# Fitting a minibinder to a nucleoside triphosphate pyrophosphohydrolase

A tryptophan on a helix near the N terminus is the most distinctive residue of this site on a nucleoside triphosphate pyrophosphohydrolase from Clostridiaceae. The site combines nonpolar and charged helical surfaces with a loop bearing proline and phenylalanine.

Target sequence: MNKFDKTWEELKKKEKGETSVTQGLQRIPQFLPALTKAEKIQHKAALVGFDWDNIGDVCKKVEEEYKELLDECKSRNIKYIKEELGDLLFSIVNLARFLQVDPEEALNLTSKKFIKRFKFIEDNAKAMNKTLEEMTLEEMDKLWEKAKFQ

Starting minibinder, 88 residues: SAEERAEEFVRIVREQLGGDEISYEELMRAAERLLLPEVRVPAREMLRKYKVLADGDPEIGREYLEHEIDDFAMVSRADLRKMREAAQ

Here is the predicted structure of the unmutated complex.
């Protein structure tokens, strides 16, 4: 959301000899994580006016994609379920973009939080002379809740 | 000149890429010190994304910065050429 963003992308397009928006989309580096690639795709499309008008419409799209995923689960066709799950993830990246939140960073933080809390469970099991397989789900759930305050 | 300062920023980034450690804070300070505002904004955005990716996977962060610094050097140099030509 800054005015230099569009100018910089236009200069980059010119210097790379890109003659279409699609060519620019195809040059997004393949090594990038999926959420980052989706974010870059959406950004490039937005620069030529292909974007949502407001966050409310984006939120409605996320709800729509979630409902479509649930409906597709009834079919039990993994190809269609995979497609609808991808559409949902892409819509969540759109929402993150409107919120000015980096979705890659947000997911990484949650993943790190999960690992930290899981280590707390594992450490407590060891202190109890139990393997994780010997722990009940109830015991692990209680430790998970306790880990929130560690 | 503005061109020389942008080239110095690129050199600093490439020097860190060739070494053992990449310091986000040092590169951000270099961008603030050296770059004109219109060049500084995309530079800071590049560095911020580098940090996000490197926090997830240092090798992905490094590869991202290697890729982006080449684009940055190309675009920043072309922009300065246009400014010089317009001044003639």
């Amino acid at each position: 959301m800054n005015k230099f963003d569009k100018t910089w992308e236009e200069l980059k397009k010119k210097e790379k000899g890109e003659t279409s928006v699609t060519q620019g989309l195809q040059r997004i580096p393949q090594f990038l994580p999926a959420l980052t690639k989706a974010e870059k795709i959406q950004h490039k499309a937005a620069l030529v006016g292909f974007d949502w008008d407001n966050i409310g419409d984006v939120c409605k799209k996320v709800e729509e994609e979630y409902k479509e995923l649930l409906d597709e689960c009834k079919s039990r066709n993994i190809k269609y379920i995979k497609e609808e799950l991808g559409d949902l993830l892409f819509s969540i990246v759109n929402l993150a973009r409107f919120l000015q939140v980096d979705p890659e960073e947000a997911l990484n933080l949650t993943s790190k939080k999960f690992i930290k809390r899981f280590k707390f469970i594992e450490d407590n099991a060891k202190a109890m002379n139990k393997t994780l397989e010997e722990m009940t789900l109830e015991e692990m759930d209680k430790l998970w809740e306790k880990a929130k305050f560690q | 000149s503005a061109e020389e300062r942008a080239e110095e920023f690129v050199r600093i980034v490439r020097e860190q890429l060739g070494g053992d450690e990449i310091s986000y804070e040092e590169l951000m300070r270099a961008a603030e010190r050296l770059l004109l505002p219109e060049v500084r904004v995309p530079a800071r955005e590049m560095l911020r994304k580098y940090k996000v990716l490197a926090d997830g996977d240092p090798e992905i962060g490094r590869e991202y910065l290697e890729h982006e610094i080449d684009d940055f050097a190309m675009v920043s140099r072309a922009d300065l050429r246009k400014m010089r030509e317009a001044a003639q």

The binder faces the target with its third and fourth helices. All structures and mutation effects here come from computational prediction, not from measurement. Each variant is made from, and compared with, the best design so far, called the parent.

## 1. F72->H

Q: What happens when F72->H puts a more polar ring in binder helix 4?

A: The predicted effect is neutral, and the parent stays. Histidine lies against target W8 as phenylalanine does, although binder V39 loses its own contact with that tryptophan. Either flat ring seems able to serve here.

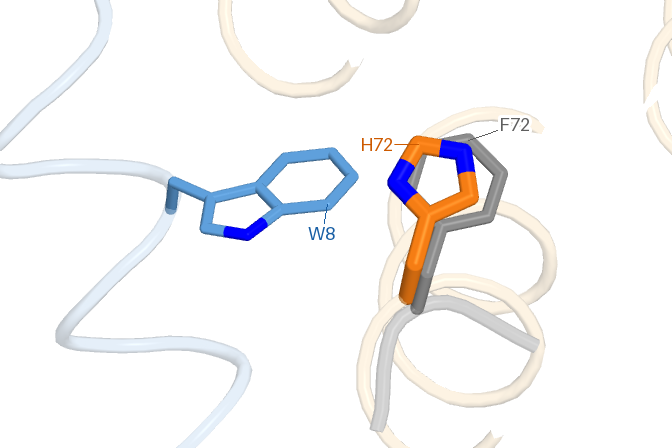
F72->H beside target W8, with the old side chain in gray, the new one in orange and the target's residues in blue. The close-ups each come from a single predicted structure, whose polar contacts are dashed; the text counts only contacts that most of the models share.

## 2. L53->M

Q: How does the design fare with L53->M, an unbranched nonpolar side chain in helix 3?

A: The modelled interface deteriorates, so leucine is retained. L53 rests on P33 in the target loop. Methionine reaches both P33 and L32, and binder Y64 also meets L32, but binder K49 loses its hydrogen bond and packing with target T36. The longer side chain may disturb the neighboring fit by more than the added contacts repay.

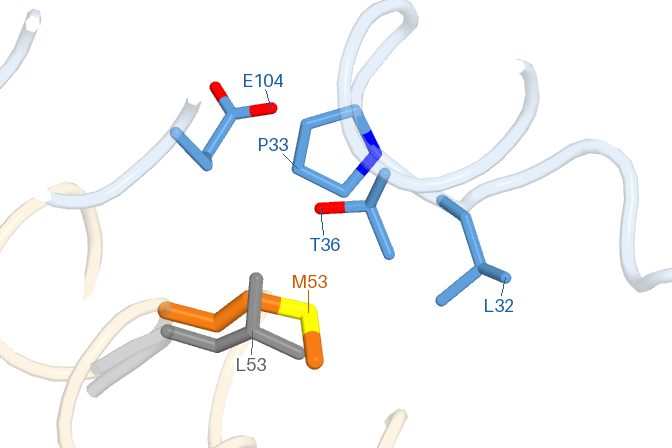
L53->M with target L32, P33, T36 and E104.

## 3. P42->K

Q: P42->K replaces a proline within helix 3 with lysine. What follows?

A: The modelled interface improves, and this variant becomes the parent. Proline touches target W8; lysine keeps that contact and adds a salt bridge to target D5. Elsewhere, binder V39 loses touch with W8, and binder H67 with target F31. The gain could come from the charge pair, from lysine's long hydrocarbon stem lying beside the tryptophan, or from removing a proline, which cannot donate a helical backbone hydrogen bond.

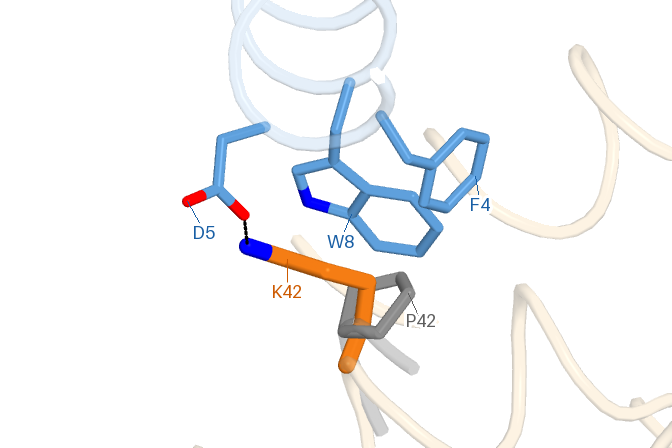
P42->K with target F4, D5 and W8.

## 4. K42->S

Q: What does K42->S, a short polar side chain at the same position, do?

A: The predicted effect is strongly negative, and lysine stays. Serine still touches target W8, but the salt bridge to D5 is gone. Proline lacks that bridge too, so its loss need not be the whole explanation. Serine offers little nonpolar surface to an aromatic neighbor and favors helices less than lysine does, and both shortcomings may contribute.

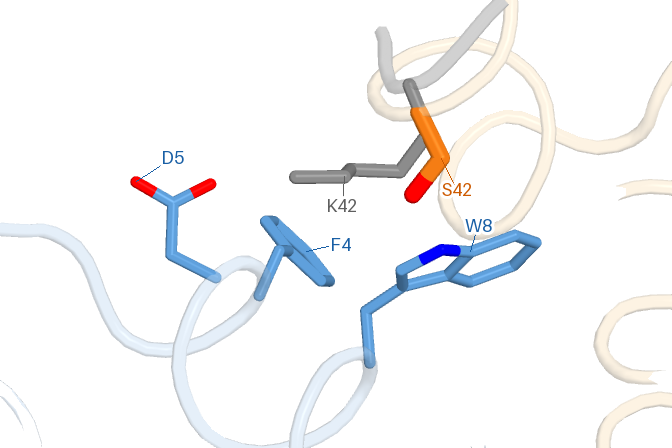
K42->S with target F4, D5 and W8.

## 5. D79->Y

Q: Toward the end of helix 4, D79->Y exchanges a small acid for an aromatic ring. What is the result?

A: The predicted effect is positive, and Y79 joins K42 in the parent. Aspartate contacts only target L11, whereas tyrosine extends across F4, T7 and L11. A broad ring probably suits this largely nonpolar face of the target helix better than a carboxylate, which is costly to shield from water.

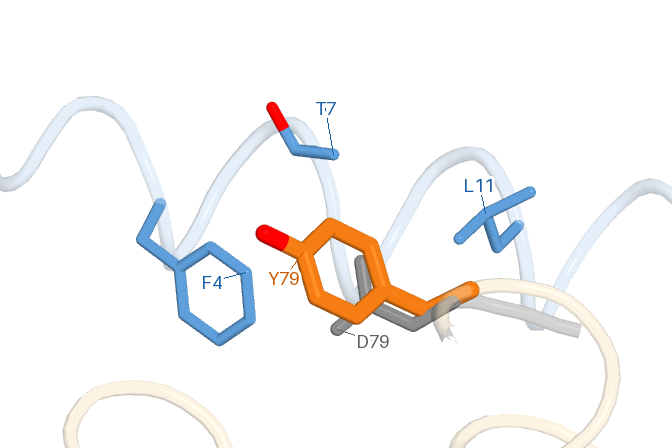
D79->Y with target F4, T7 and L11.

## 6. G61->A

Q: Does adding a methyl group to helix 4 with G61->A change anything?

A: The modelled interface holds level, and the mutation is not kept. Neither residue makes a lasting contact with the target. A salt bridge appears elsewhere, between binder D55 and target K112, but neither this nor alanine's general preference for helices brings an evident gain.

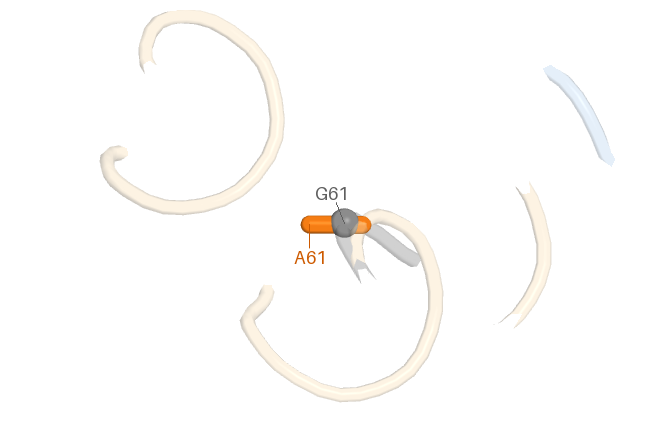
G61->A, with no target residue near enough to be drawn.

## 7. E63->L

Q: How does the design respond when E63->L makes a charged position in helix 4 nonpolar?

A: The predicted effect is neutral, so E63 remains. Both side chains lean against F31 in the target loop. Leucine might seem the more natural partner for a phenyl ring, but glutamate's methylene groups may already supply what this contact needs.

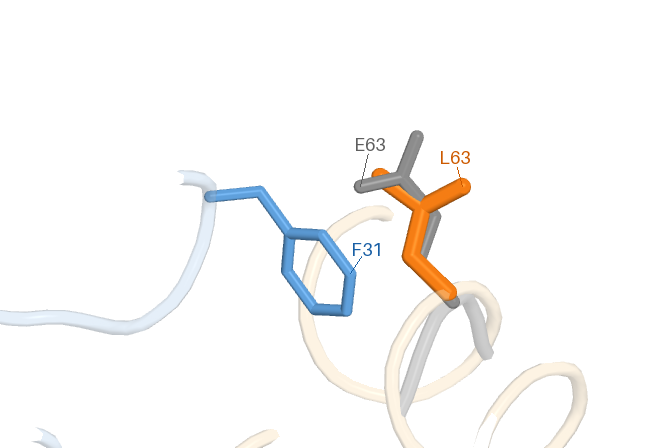
E63->L beside target F31.

## 8. L53->V

Q: What comes of shortening a nonpolar side chain in helix 3 with L53->V?

A: The modelled interface deteriorates, and the parent keeps leucine. Where leucine sits against target P33, valine only grazes P33 and T36, probably because it is too short to fill the space. Since methionine also does worse, the position appears to depend on leucine's particular reach and shape as well as its nonpolar character.

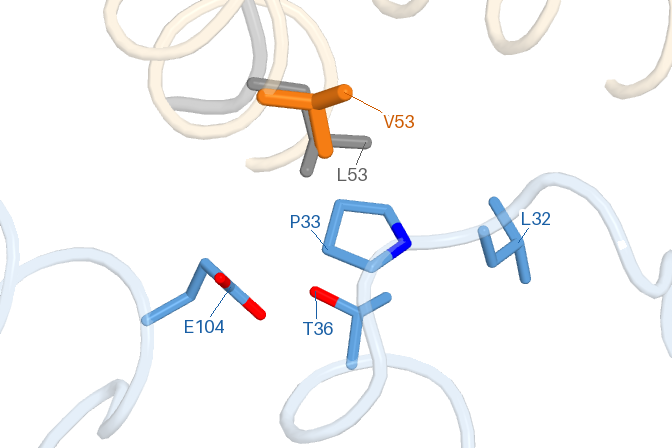
L53->V with target L32, P33, T36 and E104.

## 9. E63->M

Q: E63->M puts a flexible, sulfur-containing side chain in helix 4. How does it compare?

A: The modelled interface is essentially unchanged, and glutamate stays. Methionine takes over the contact with target F31 and finds no new partner. As with leucine, making this position more hydrophobic brings no apparent advantage.

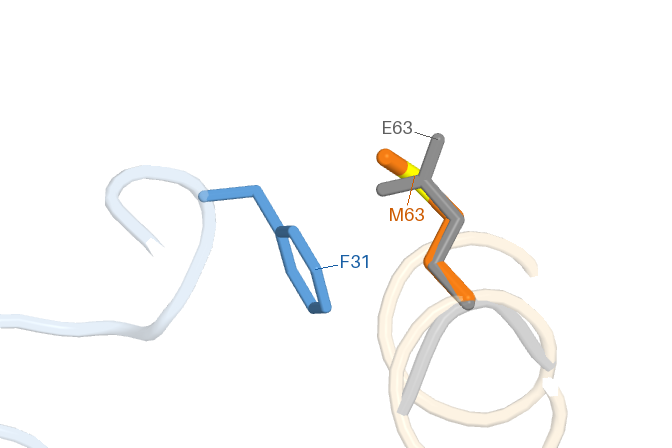
E63->M beside target F31.

## 10. E4->A

Q: What is the effect of E4->A, which removes a negative charge from binder helix 1?

A: The predicted effect is negligible, and the parent stands. This position lies outside the helices that form the interface, and neither glutamate nor alanine consistently touches the target. That probably explains the indifference.

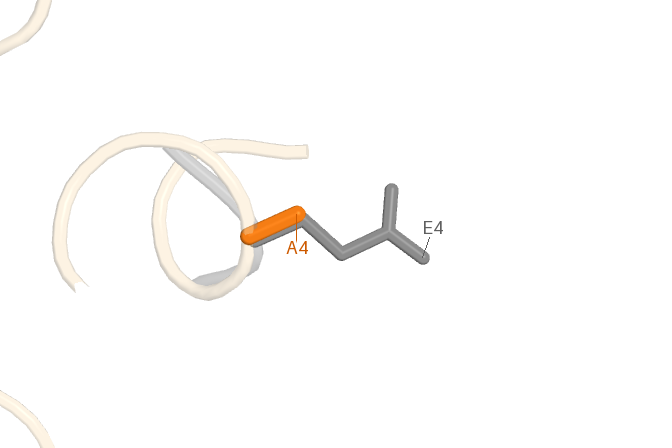
E4->A, with no target residue close enough to show.

## 11. R40->A

Q: R40->A trims a long, positively charged side chain from helix 3. Does it matter?

A: The modelled interface neither improves nor deteriorates, so arginine is retained. Although its helix meets the target, position 40 has no stable contact in either form. Binder D71 gains packing against target K16, with no discernible benefit.

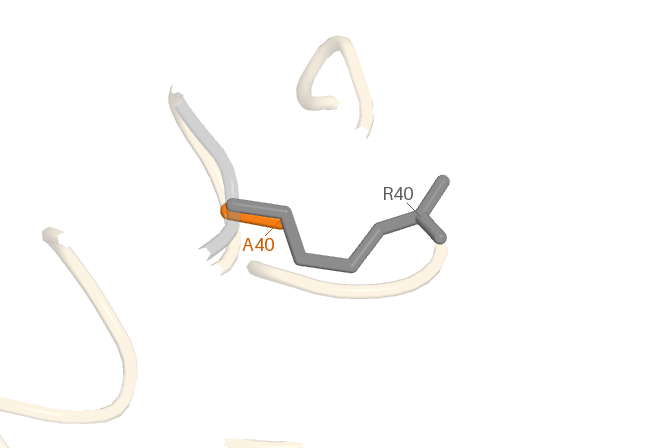
R40->A, with no target residue within drawing range.

## 12. Y50->F

Q: What happens when Y50->F takes the hydroxyl off a ring in helix 3?

A: The predicted effect is neutral, and tyrosine stays. Unlike its binder neighbor K49, position 50 does not steadily engage the target with either ring. The hydroxyl therefore seems to have little bearing on the interface.

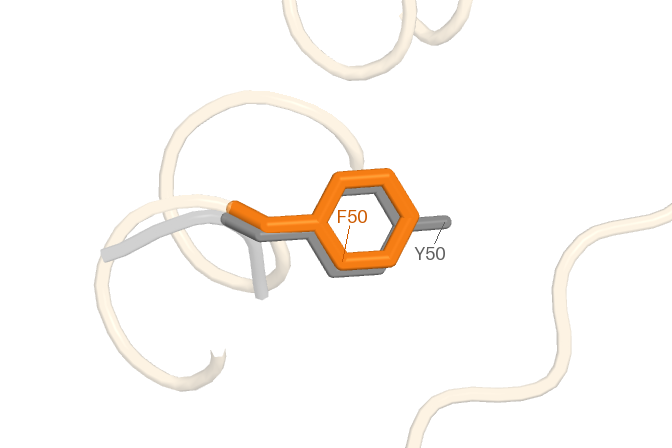
Y50->F, with no target residue near enough to appear.

## 13. V52->I

Q: How does V52->I, a slightly larger branched side chain in helix 3, fare?

A: The modelled interface comes out about the same, and valine remains. Valine nestles against target D102, E104 and E105; isoleucine keeps D102 and E105 but loses E104. This acidic patch appears to accommodate either residue, and the E104 contact looks dispensable in this setting.

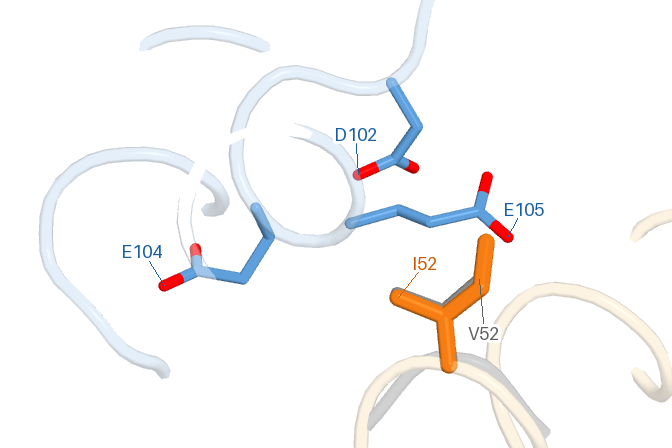
V52->I with target D102, E104 and E105.

## 14. R48->Y

Q: R48->Y swaps a positive charge in helix 3 for a phenol ring. What follows?

A: The predicted effect is neutral, leaving the parent as it is. In the parent, R48 forms a salt bridge with target E105. Tyrosine instead hydrogen-bonds to that glutamate and lies against it, while binder D55 gains a salt bridge to target K112. The new interactions may roughly offset the lost charge pair.

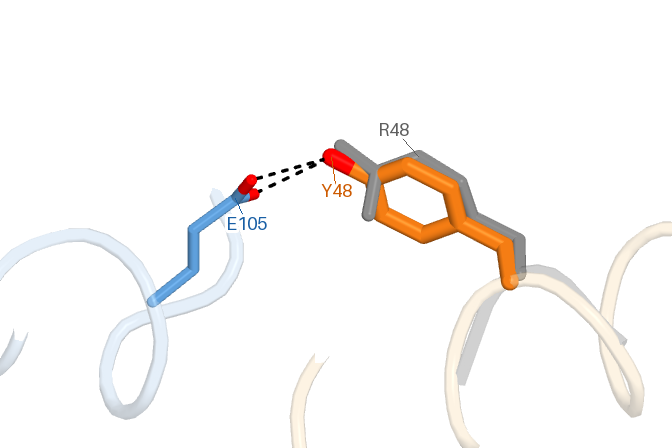
R48->Y beside target E105.

## 15. K42->M

Q: What does K42->M do, keeping a long side chain in helix 3 but removing its charge?

A: The modelled interface holds steady, and lysine is retained. In the current parent, K42 lies along target F4 and W8 and forms a salt bridge with D5. Methionine keeps both aromatic contacts without the bridge. Set beside the large drop with serine, this suggests that a long, helix-friendly side chain with nonpolar surface matters more here than the charge does.

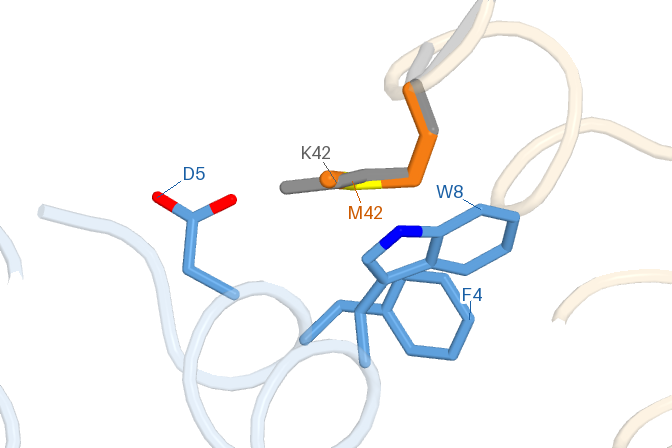
K42->M with target F4, D5 and W8.

## 16. E38->R

Q: How does the design take a charge reversal in helix 3, E38->R?

A: The predicted effect is neutral, so glutamate stays. Both residues rest against target F4. Because opposite charges do about equally well, the contact probably relies on the hydrocarbon portion that the side chains share.

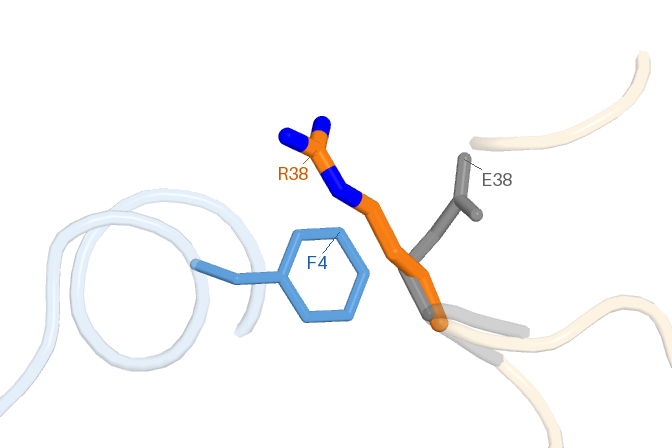
E38->R beside target F4.

## 17. E63->Q

Q: E63->Q turns an acid in helix 4 into an amide of similar size. What is the result?

A: The modelled interface shows no real change, and the mutation is not carried forward. Glutamine contacts target F31 just as glutamate does. With leucine and methionine also level, this position seems to accept charged, polar and nonpolar side chains of moderate length.

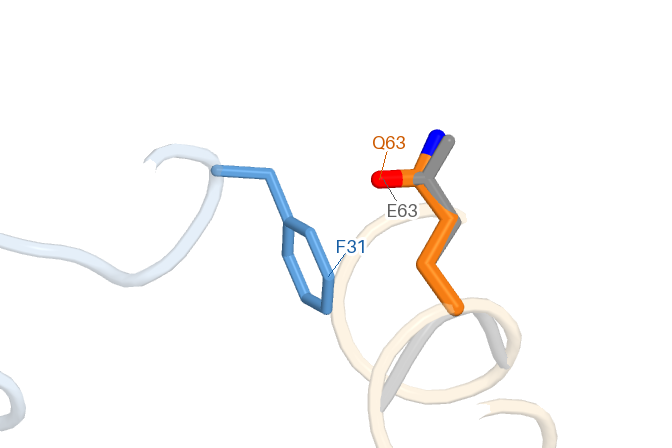
E63->Q beside target F31.

## The best design and what the target wants

The best design overall carries P42->K/D79->Y, and its modelled interface improves greatly on that of the starting design.

Final sequence: SAEERAEEFVRIVREQLGGDEISYEELMRAAERLLLPEVRVKAREMLRKYKVLADGDPEIGREYLEHEIDDFAMVSRAYLRKMREAAQ

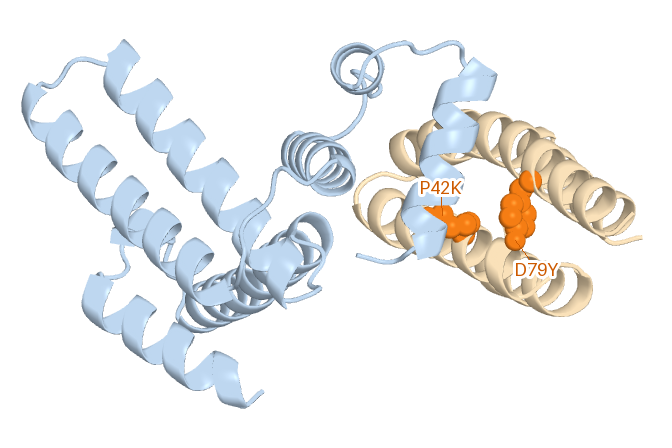
The whole final complex, with the target in pale blue, the binder in pale orange and the side chains changed by P42->K/D79->Y as orange spheres.

The predictions favor covering the nonpolar face of the target helix that bears F4, W8 and L11. At binder position 42, they favor a long side chain that can lie along F4 and W8, either lysine, which also pairs with D5, or methionine. At position 79, they favor tyrosine spanning target F4, T7 and L11. Binder F72 and V75 also cover this face; histidine is tolerated at 72, and V75 is untested.

Against target P33, the predictions prefer leucine at binder position 53. Nearby, binder K49 hydrogen-bonds to target T36 and forms salt bridges with E39 and D102, while binder D71 pairs with target K16 across the site. These look like useful polar anchors, although no variant tests them directly. Binder positions 38, 48, 52 and 63 touch the target but tolerate the replacements tried, and the mutations away from the interface make no appreciable difference.

The choices to avoid, according to the predictions, are proline or serine at 42, aspartate at 79, and valine or methionine at 53.